# Interface edits in a minibinder against nitrite reductase

The target is nitrite reductase from Hyphomicrobiales.

Target sequence: MKILAANRLIDGIAVWLGPNGNWVEDIRDADVVRDATGEEQLLATARDAFGNNLIVDPELIDVDLIDGEVIPRRLRERIRAAGPSIHPNLGKQAARNAVVHLT

Starting binder: GNLKENEIEKVEMPVVIFEVDGVTRYWDATIRLKRADGLYVGMIEFFEIANENAKEPSYGNYPVFAYFLDLDSADEAIKKVFELGKKDLEKRL

This is the structural model for those sequences.
Amino acid sequence: MKILAANRLIDGIAVWLGPNGNWVEDIRDADVVRDATGEEQLLATARDAFGNNLIVDPELIDVDLIDGEVIPRRLRERIRAAGPSIHPNLGKQAARNAVVHLT
Amino acid sequence: GNLKENEIEKVEMPVVIFEVDGVTRYWDATIRLKRADGLYVGMIEFFEIANENAKEPSYGNYPVFAYFLDLDSADEAIKKVFELGKKDLEKRL
């Protein structure tokens, strides 16, 4: 399964492409796609957003759904989903039951 | 070199090292620089690493900063983003 990750141009924070073509700050709201058609649609929307200076560095990333949570397979992407913060009690990881899977 | 409108450059920067309360902390740093609307938009991402040679993060810290720069040189913009990013990172430590 895949989602599309990017960085928002105006402040650099990690964002994900949502199901309505919107950019979300919470990975749980990301549009999870399961086939090449879904992947192509995410990439097309991201290319347009890049050209309009909304985001940079769009990338499809591999995720698993674990207990209803969207968990990136790569460590750096799990950290991005919890950040940005150098304080564990701030940022996305502090907003709720946020857990950074450092493995 | 100078970037054309909508061009983007991604640069891996030298490892950033700070000593905080007698503990040495290491940060990898990546700059993304885009030419947008006649400005440079630079963003710098940090991941905390265990030592100067580590390839993967060891900690969950992910500071990120963005800057809008009225400079014509991409090389000068990268240098400025790195200077500002290191300073802003240090303030948070």
């Amino acid at each position: 399964m895949k989602i599309l990750a990017a960085n928002r141009l105006i402040d650099g924070i990690a964002v994900w492409l949502g199901p309505n073509g919107n950019w979300v700050e919470d990975i749980r709201d990301a549009d999870v796609v399961r086939d090449a058609t879904g992947e192509e649609q995410l990439l097309a929307t991201a290319r347009d957003a890049f050209g309009n200076n909304l985001i940079v560095d769009p990338e499809l990333i591999d995720v698993d759904l674990i207990d209803g949570e969207v968990i990136p397979r790569r460590l750096r992407e799990r950290i991005r989903a919890a950040g940005p913060s150098i304080h564990p009690n701030l940022g996305k990881q502090a907003a709720r039951n946020a857990v950074v899977h450092l493995t | 070199g100078n970037l054309k409108e909508n061009e983007i450059e991604k640069v891996e920067m030298p490892v950033v090292i700070f000593e905080v309360d007698g503990v040495t902390r290491y940060w990898d740093a990546t700059i993304r620089l885009k030419r947008a609307d006649g400005l440079y938009v630079g963003m710098i991402e940090f991941f905390e690493i265990a030592n100067e040679n580590a390839k993967e993060p060891s900690y969950g810290n992910y500071p990120v900063f963005a800057y809008f720069l009225d400079l014509d040189s991409a090389d000068e913009a990268i240098k400025k983003v790195f200077e500002l990013g290191k300073k802003d990172l240090e303030k948070r430590l």

All structures are computed, and every effect on binding is an estimate drawn from them, untested by experiment.

## 1. R32H+Y59F

The predicted effect of R32H+Y59F is neutral. On strand 3, histidine stays against target D57 but loses arginine's salt bridge. The binder shifts and its K10 pairs with D57 instead, which may compensate. Loop residue 59 only grazes the target in either form. The starting design remains the parent.

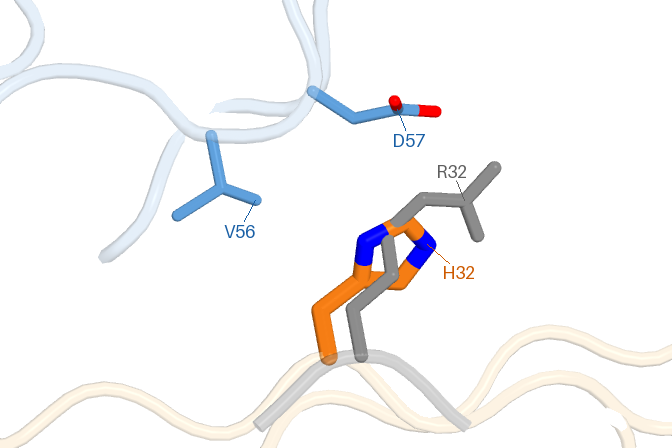
R32H beside target V56 and D57, with the old side chain gray, the new one orange and target residues blue. The close-ups each come from a single predicted structure, whose polar contacts are dashed; the text goes by what most predictions agree on, which may be fewer bonds.

## 2. R92Y

R92Y leaves predicted affinity about the same and is not kept. The arginine, on the binder's helix, rests against target I86, whereas tyrosine finds no lasting partner. That contact appears dispensable.

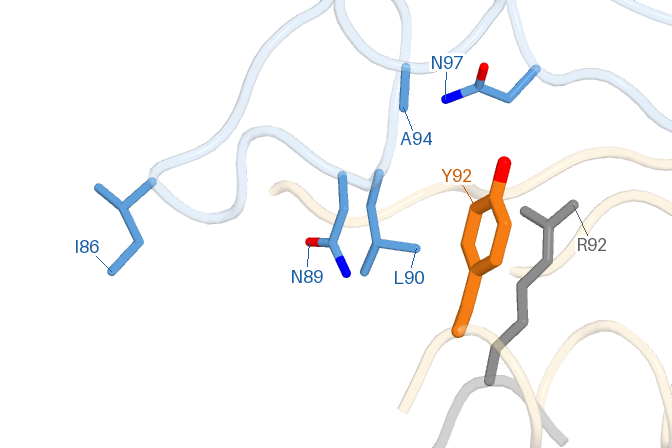
R92Y with target I86, N89, L90, A94 and N97.

## 3. R32K

With R32K the modelled interface improves greatly, and this candidate becomes the parent. Lysine keeps the salt bridge to target D57 and adds a hydrogen bond to target N7, despite lying near the target's positive R80. Binder K10 also pairs with D57. The shorter side chain may let both lysines engage this aspartate, whereas H32 left the bridge to K10 alone.

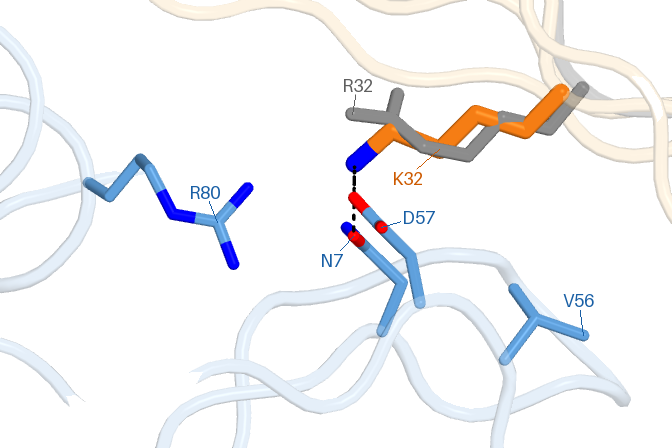
R32K with target N7, V56, D57 and R80.

## 4. V64N

V64N is expected to hurt binding and is dropped. On strand 5, valine lies against target G12, while asparagine only skims that residue and target D11, I13 and P84. A nonpolar group probably covers the glycine better than an amide that gives up water without gaining a hydrogen bond.

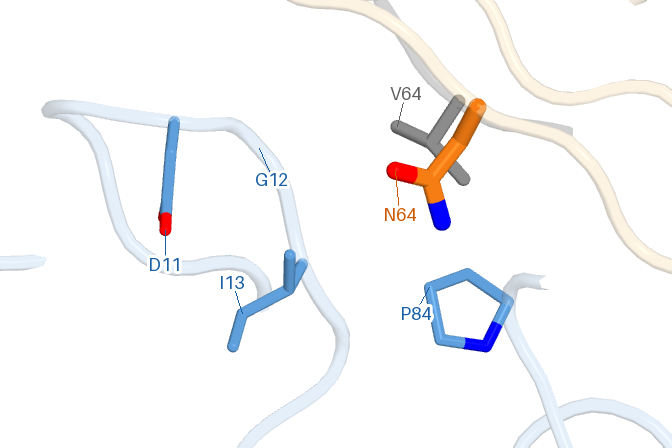
V64N with target D11, G12, I13 and P84.

## 5. F68R

Predicted affinity is higher with F68R, which is carried forward. This strand 5 position trades nonpolar contact with target L9 for a hydrogen bond to the backbone of target I10. A long, flexible donor may suit the loop's backbone better than an aromatic ring does.

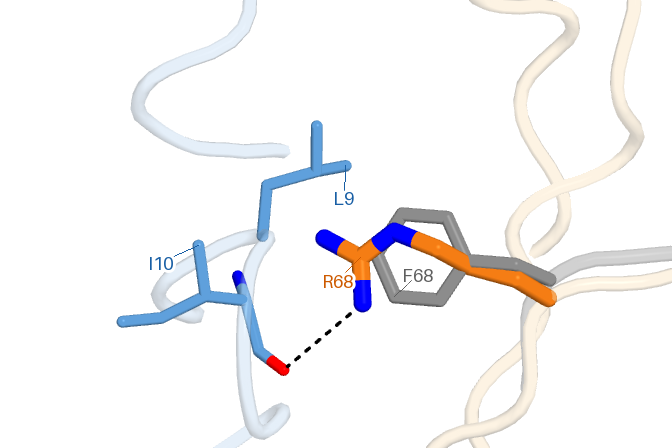
F68R with target L9 and I10.

## 6. N6H+F47E

The modelled interface deteriorates sharply with N6H+F47E, and the parent stands. The candidate cannot be placed reliably on the target. In the parent, N6 on strand 1 only brushes target F50, G51 and N53, while F47 on strand 4 sits against target R76, I79 and R80. Losing the ring that covers this helix is the likelier cause, although neither edit is tested alone.

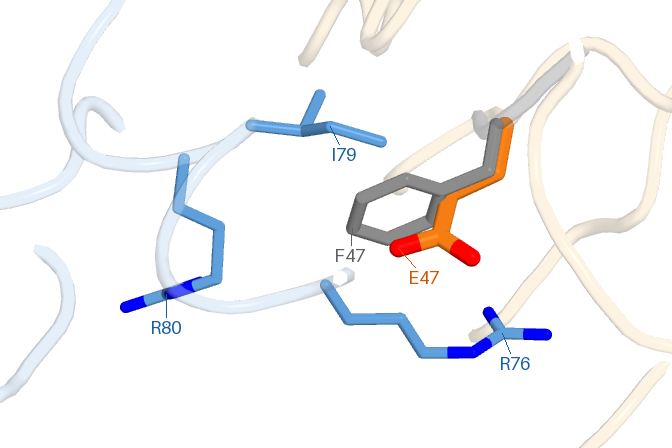
F47E overlaid on the parent's pose, with target R76, I79 and R80.

## 7. P63A

P63A makes little predicted difference and is set aside. The parent's loop proline has no persistent target contact, and alanine reaches target L90. This gain may be offset by the loss of hydrogen bonds from binder K55 to target R76 and from binder Y62 to target R80.

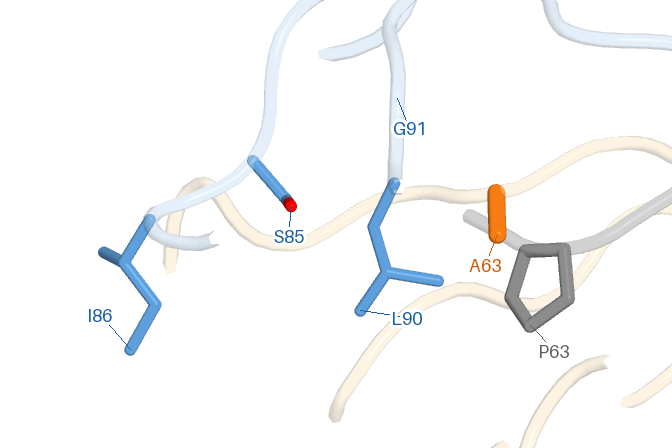
P63A with target S85, I86, L90 and G91.

## 8. A66V

A66V is expected neither to help nor to hurt, so alanine stays. Both side chains meet target D11 from strand 5, suggesting that the extra bulk fits but adds little beside a charged residue.

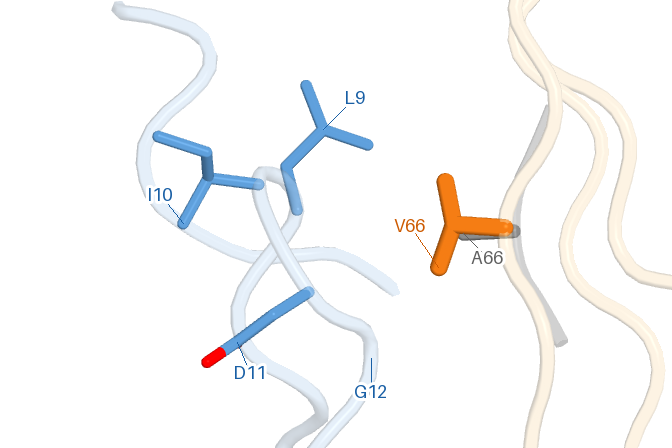
A66V with target L9, I10, D11 and G12.

## 9. E45R

The predicted effect of E45R is strongly negative, and the edit is discarded. The parent's glutamate, on strand 4, forms a salt bridge with target R80 and a hydrogen bond with target N7. With arginine, no dependable binding arrangement emerges. The reversal probably turns attraction to R80 into repulsion, in a spot already close to binder K32.

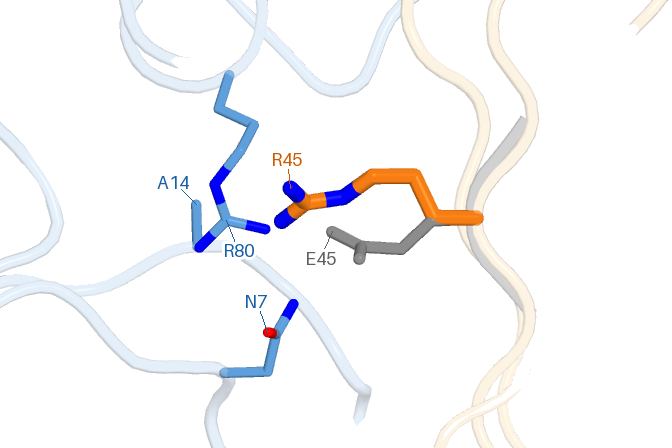
E45R overlaid on the parent's pose, with target N7, A14 and R80.

## 10. K32D+K55Q

Predicted affinity is much lower for K32D+K55Q, and neither edit is kept. Aspartate loses lysine's bonds to target N7 and D57 and puts a negative charge beside the latter. The binder shifts, bringing its E45 near D57 as well. Loop residue 55 retains its backbone hydrogen bond to target R76, so repulsion at position 32 is the more plausible cause, though the pair does not isolate it.

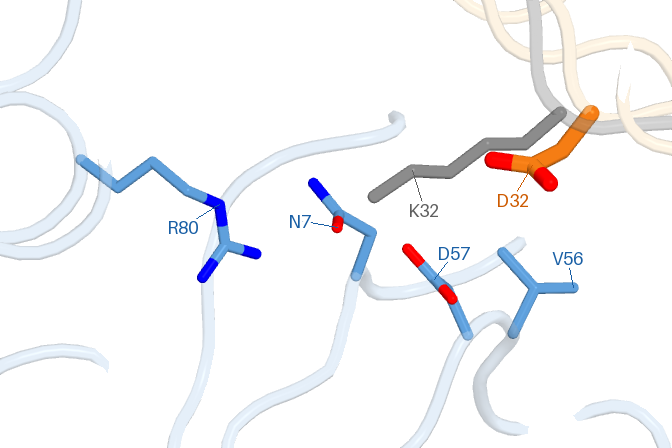
K32D with target N7, V56, D57 and R80.

## 11. K10N

K10N has a negative predicted effect, so lysine is retained. On strand 1, the salt bridge to target D57 gives way to a hydrogen bond, and binder R68 loses its bond to target I10. A short, neutral amide seems a poor substitute for a positive charge here.

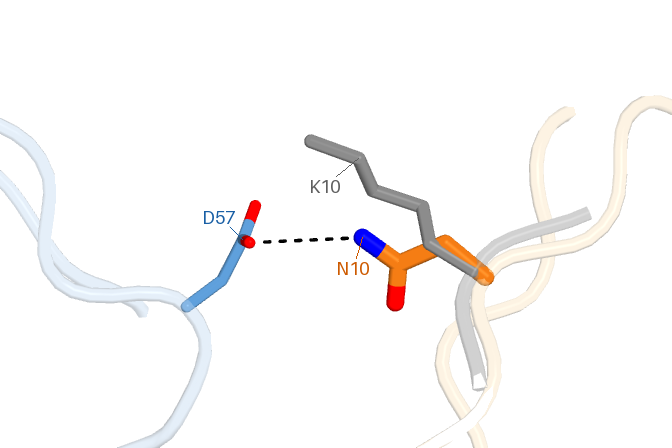
K10N with target D57.

## 12. M43V

M43V is expected to help binding and joins the parent. Valine, on strand 4, keeps methionine's contacts with target N7 and G12 but leaves target V56 to binder I8. Hydrogen bonds form from binder D37 to target N53 and from binder Y62 to target N7, while that from binder R68 to target I10 disappears. A compact side chain that favors strands may let the sheet settle better against the target.

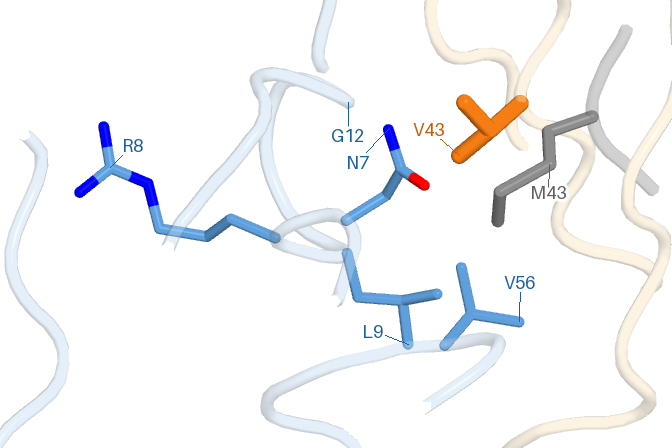
M43V with target N7, R8, L9, G12 and V56.

## 13. D37E

Predicted affinity holds steady with D37E, which is not adopted. The loop aspartate hydrogen-bonds to target N53, whereas the longer glutamate makes only glancing contact. That bond apparently contributes little.

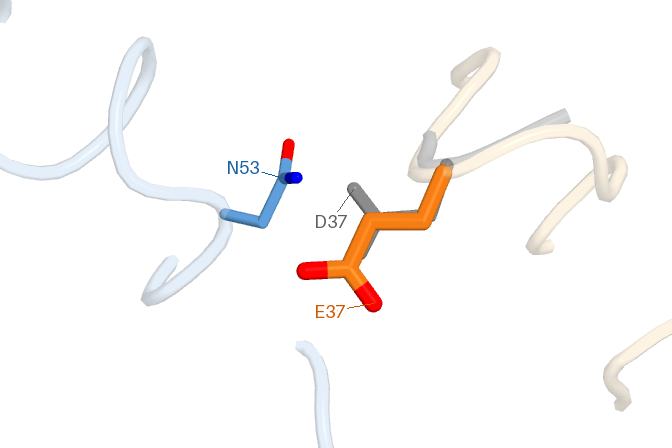
D37E with target N53.

## 14. N61R

N61R has no clear predicted effect, and the parent is unchanged. The loop asparagine lightly contacts target I79, P84 and S85, and arginine merely skirts I79. Neither side chain seems engaged enough to matter.

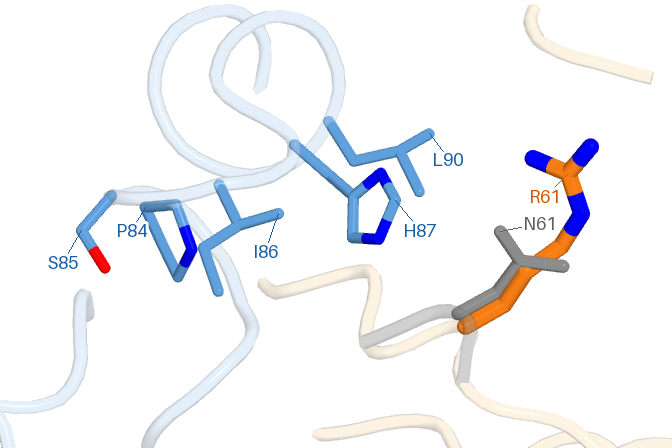
N61R with target P84, S85, I86, H87 and L90.

## 15. I8Q+Y59T

The modelled interface improves with I8Q+Y59T, and both edits are carried forward. On strand 1, isoleucine lies against target V56 and D57. Glutamine keeps the V56 contact, reaches target F50 and hydrogen-bonds to the D57 backbone. Nearby, binder N6 gains a hydrogen bond to the backbone of target G51. Binder residue 59 remains at the fringe of target I79. The contacts point toward Q8, but the benefit can be assigned only to the pair.

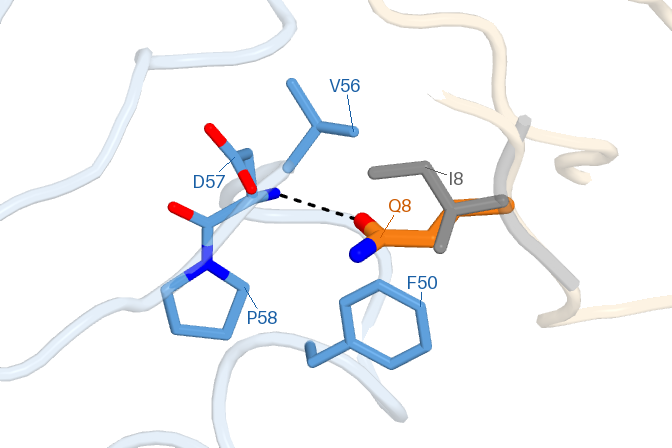
I8Q with target F50, V56, D57 and P58.

## 16. Y67W

For Y67W, predicted affinity is essentially unchanged, and tyrosine stays. This strand 5 residue has no stable target contact in the parent. Tryptophan extends to target V100, a contact perhaps too peripheral to help.

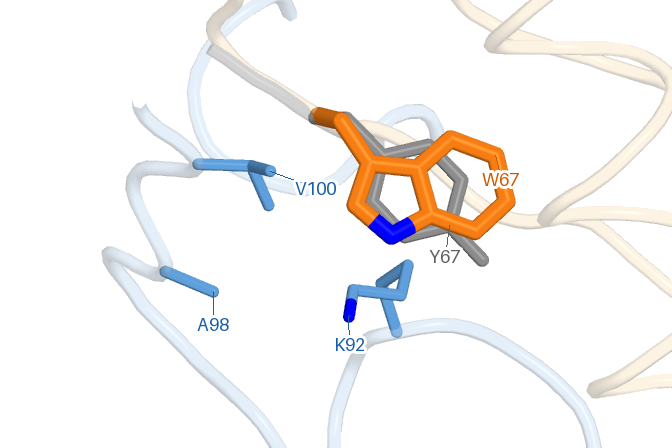
Y67W with target K92, A98 and V100.

## The resulting design and what the target favors

The best design is candidate 15, which carries I8Q+R32K+M43V+Y59T+F68R. Its interface is modelled with confidence, and its predicted affinity is much higher than that of the starting binder.

Final binder: GNLKENEQEKVEMPVVIFEVDGVTRYWDATIKLKRADGLYVGVIEFFEIANENAKEPSTGNYPVFAYRLDLDSADEAIKKVFELGKKDLEKRL

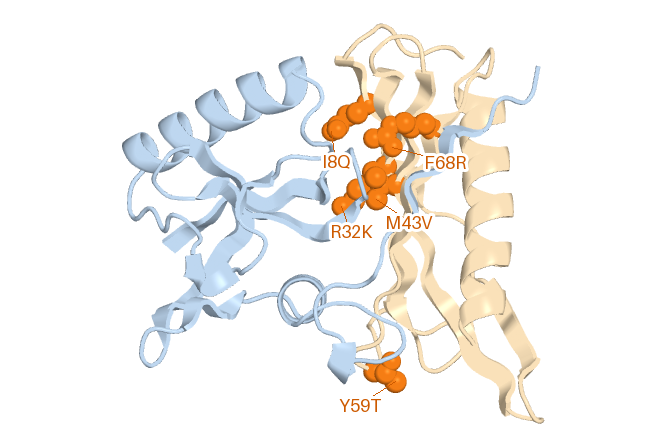
The final complex, with the target pale blue, the binder pale orange and side chains that differ from the start as orange spheres.

The predictions favor matched charges around target D57 and R80. Lysines at binder positions 10 and 32 pair with D57, and glutamate at 45 pairs with R80, with K32 and E45 also hydrogen-bonding to target N7. Shape appears to matter along with charge, since lysine at 32 far outperforms arginine.

Around this polar center, the models favor valines at binder positions 43 and 64 over target G12, and probably an aromatic ring at 47 against the target helix bearing R76, I79 and R80. Long hydrogen-bond donors appear to suit the backbones of the target's loops: arginine at 68 for L9 and I10 and, less certainly, glutamine at 8 for D57.

The predictions argue against a positive charge at binder position 45 and against asparagine at 10 or 64. Paired edits also caution against acidic residues at 32 and 47. The substitutions tried at 37, 61, 63, 66, 67 and 92 are tolerated but offer no expected gain in binding.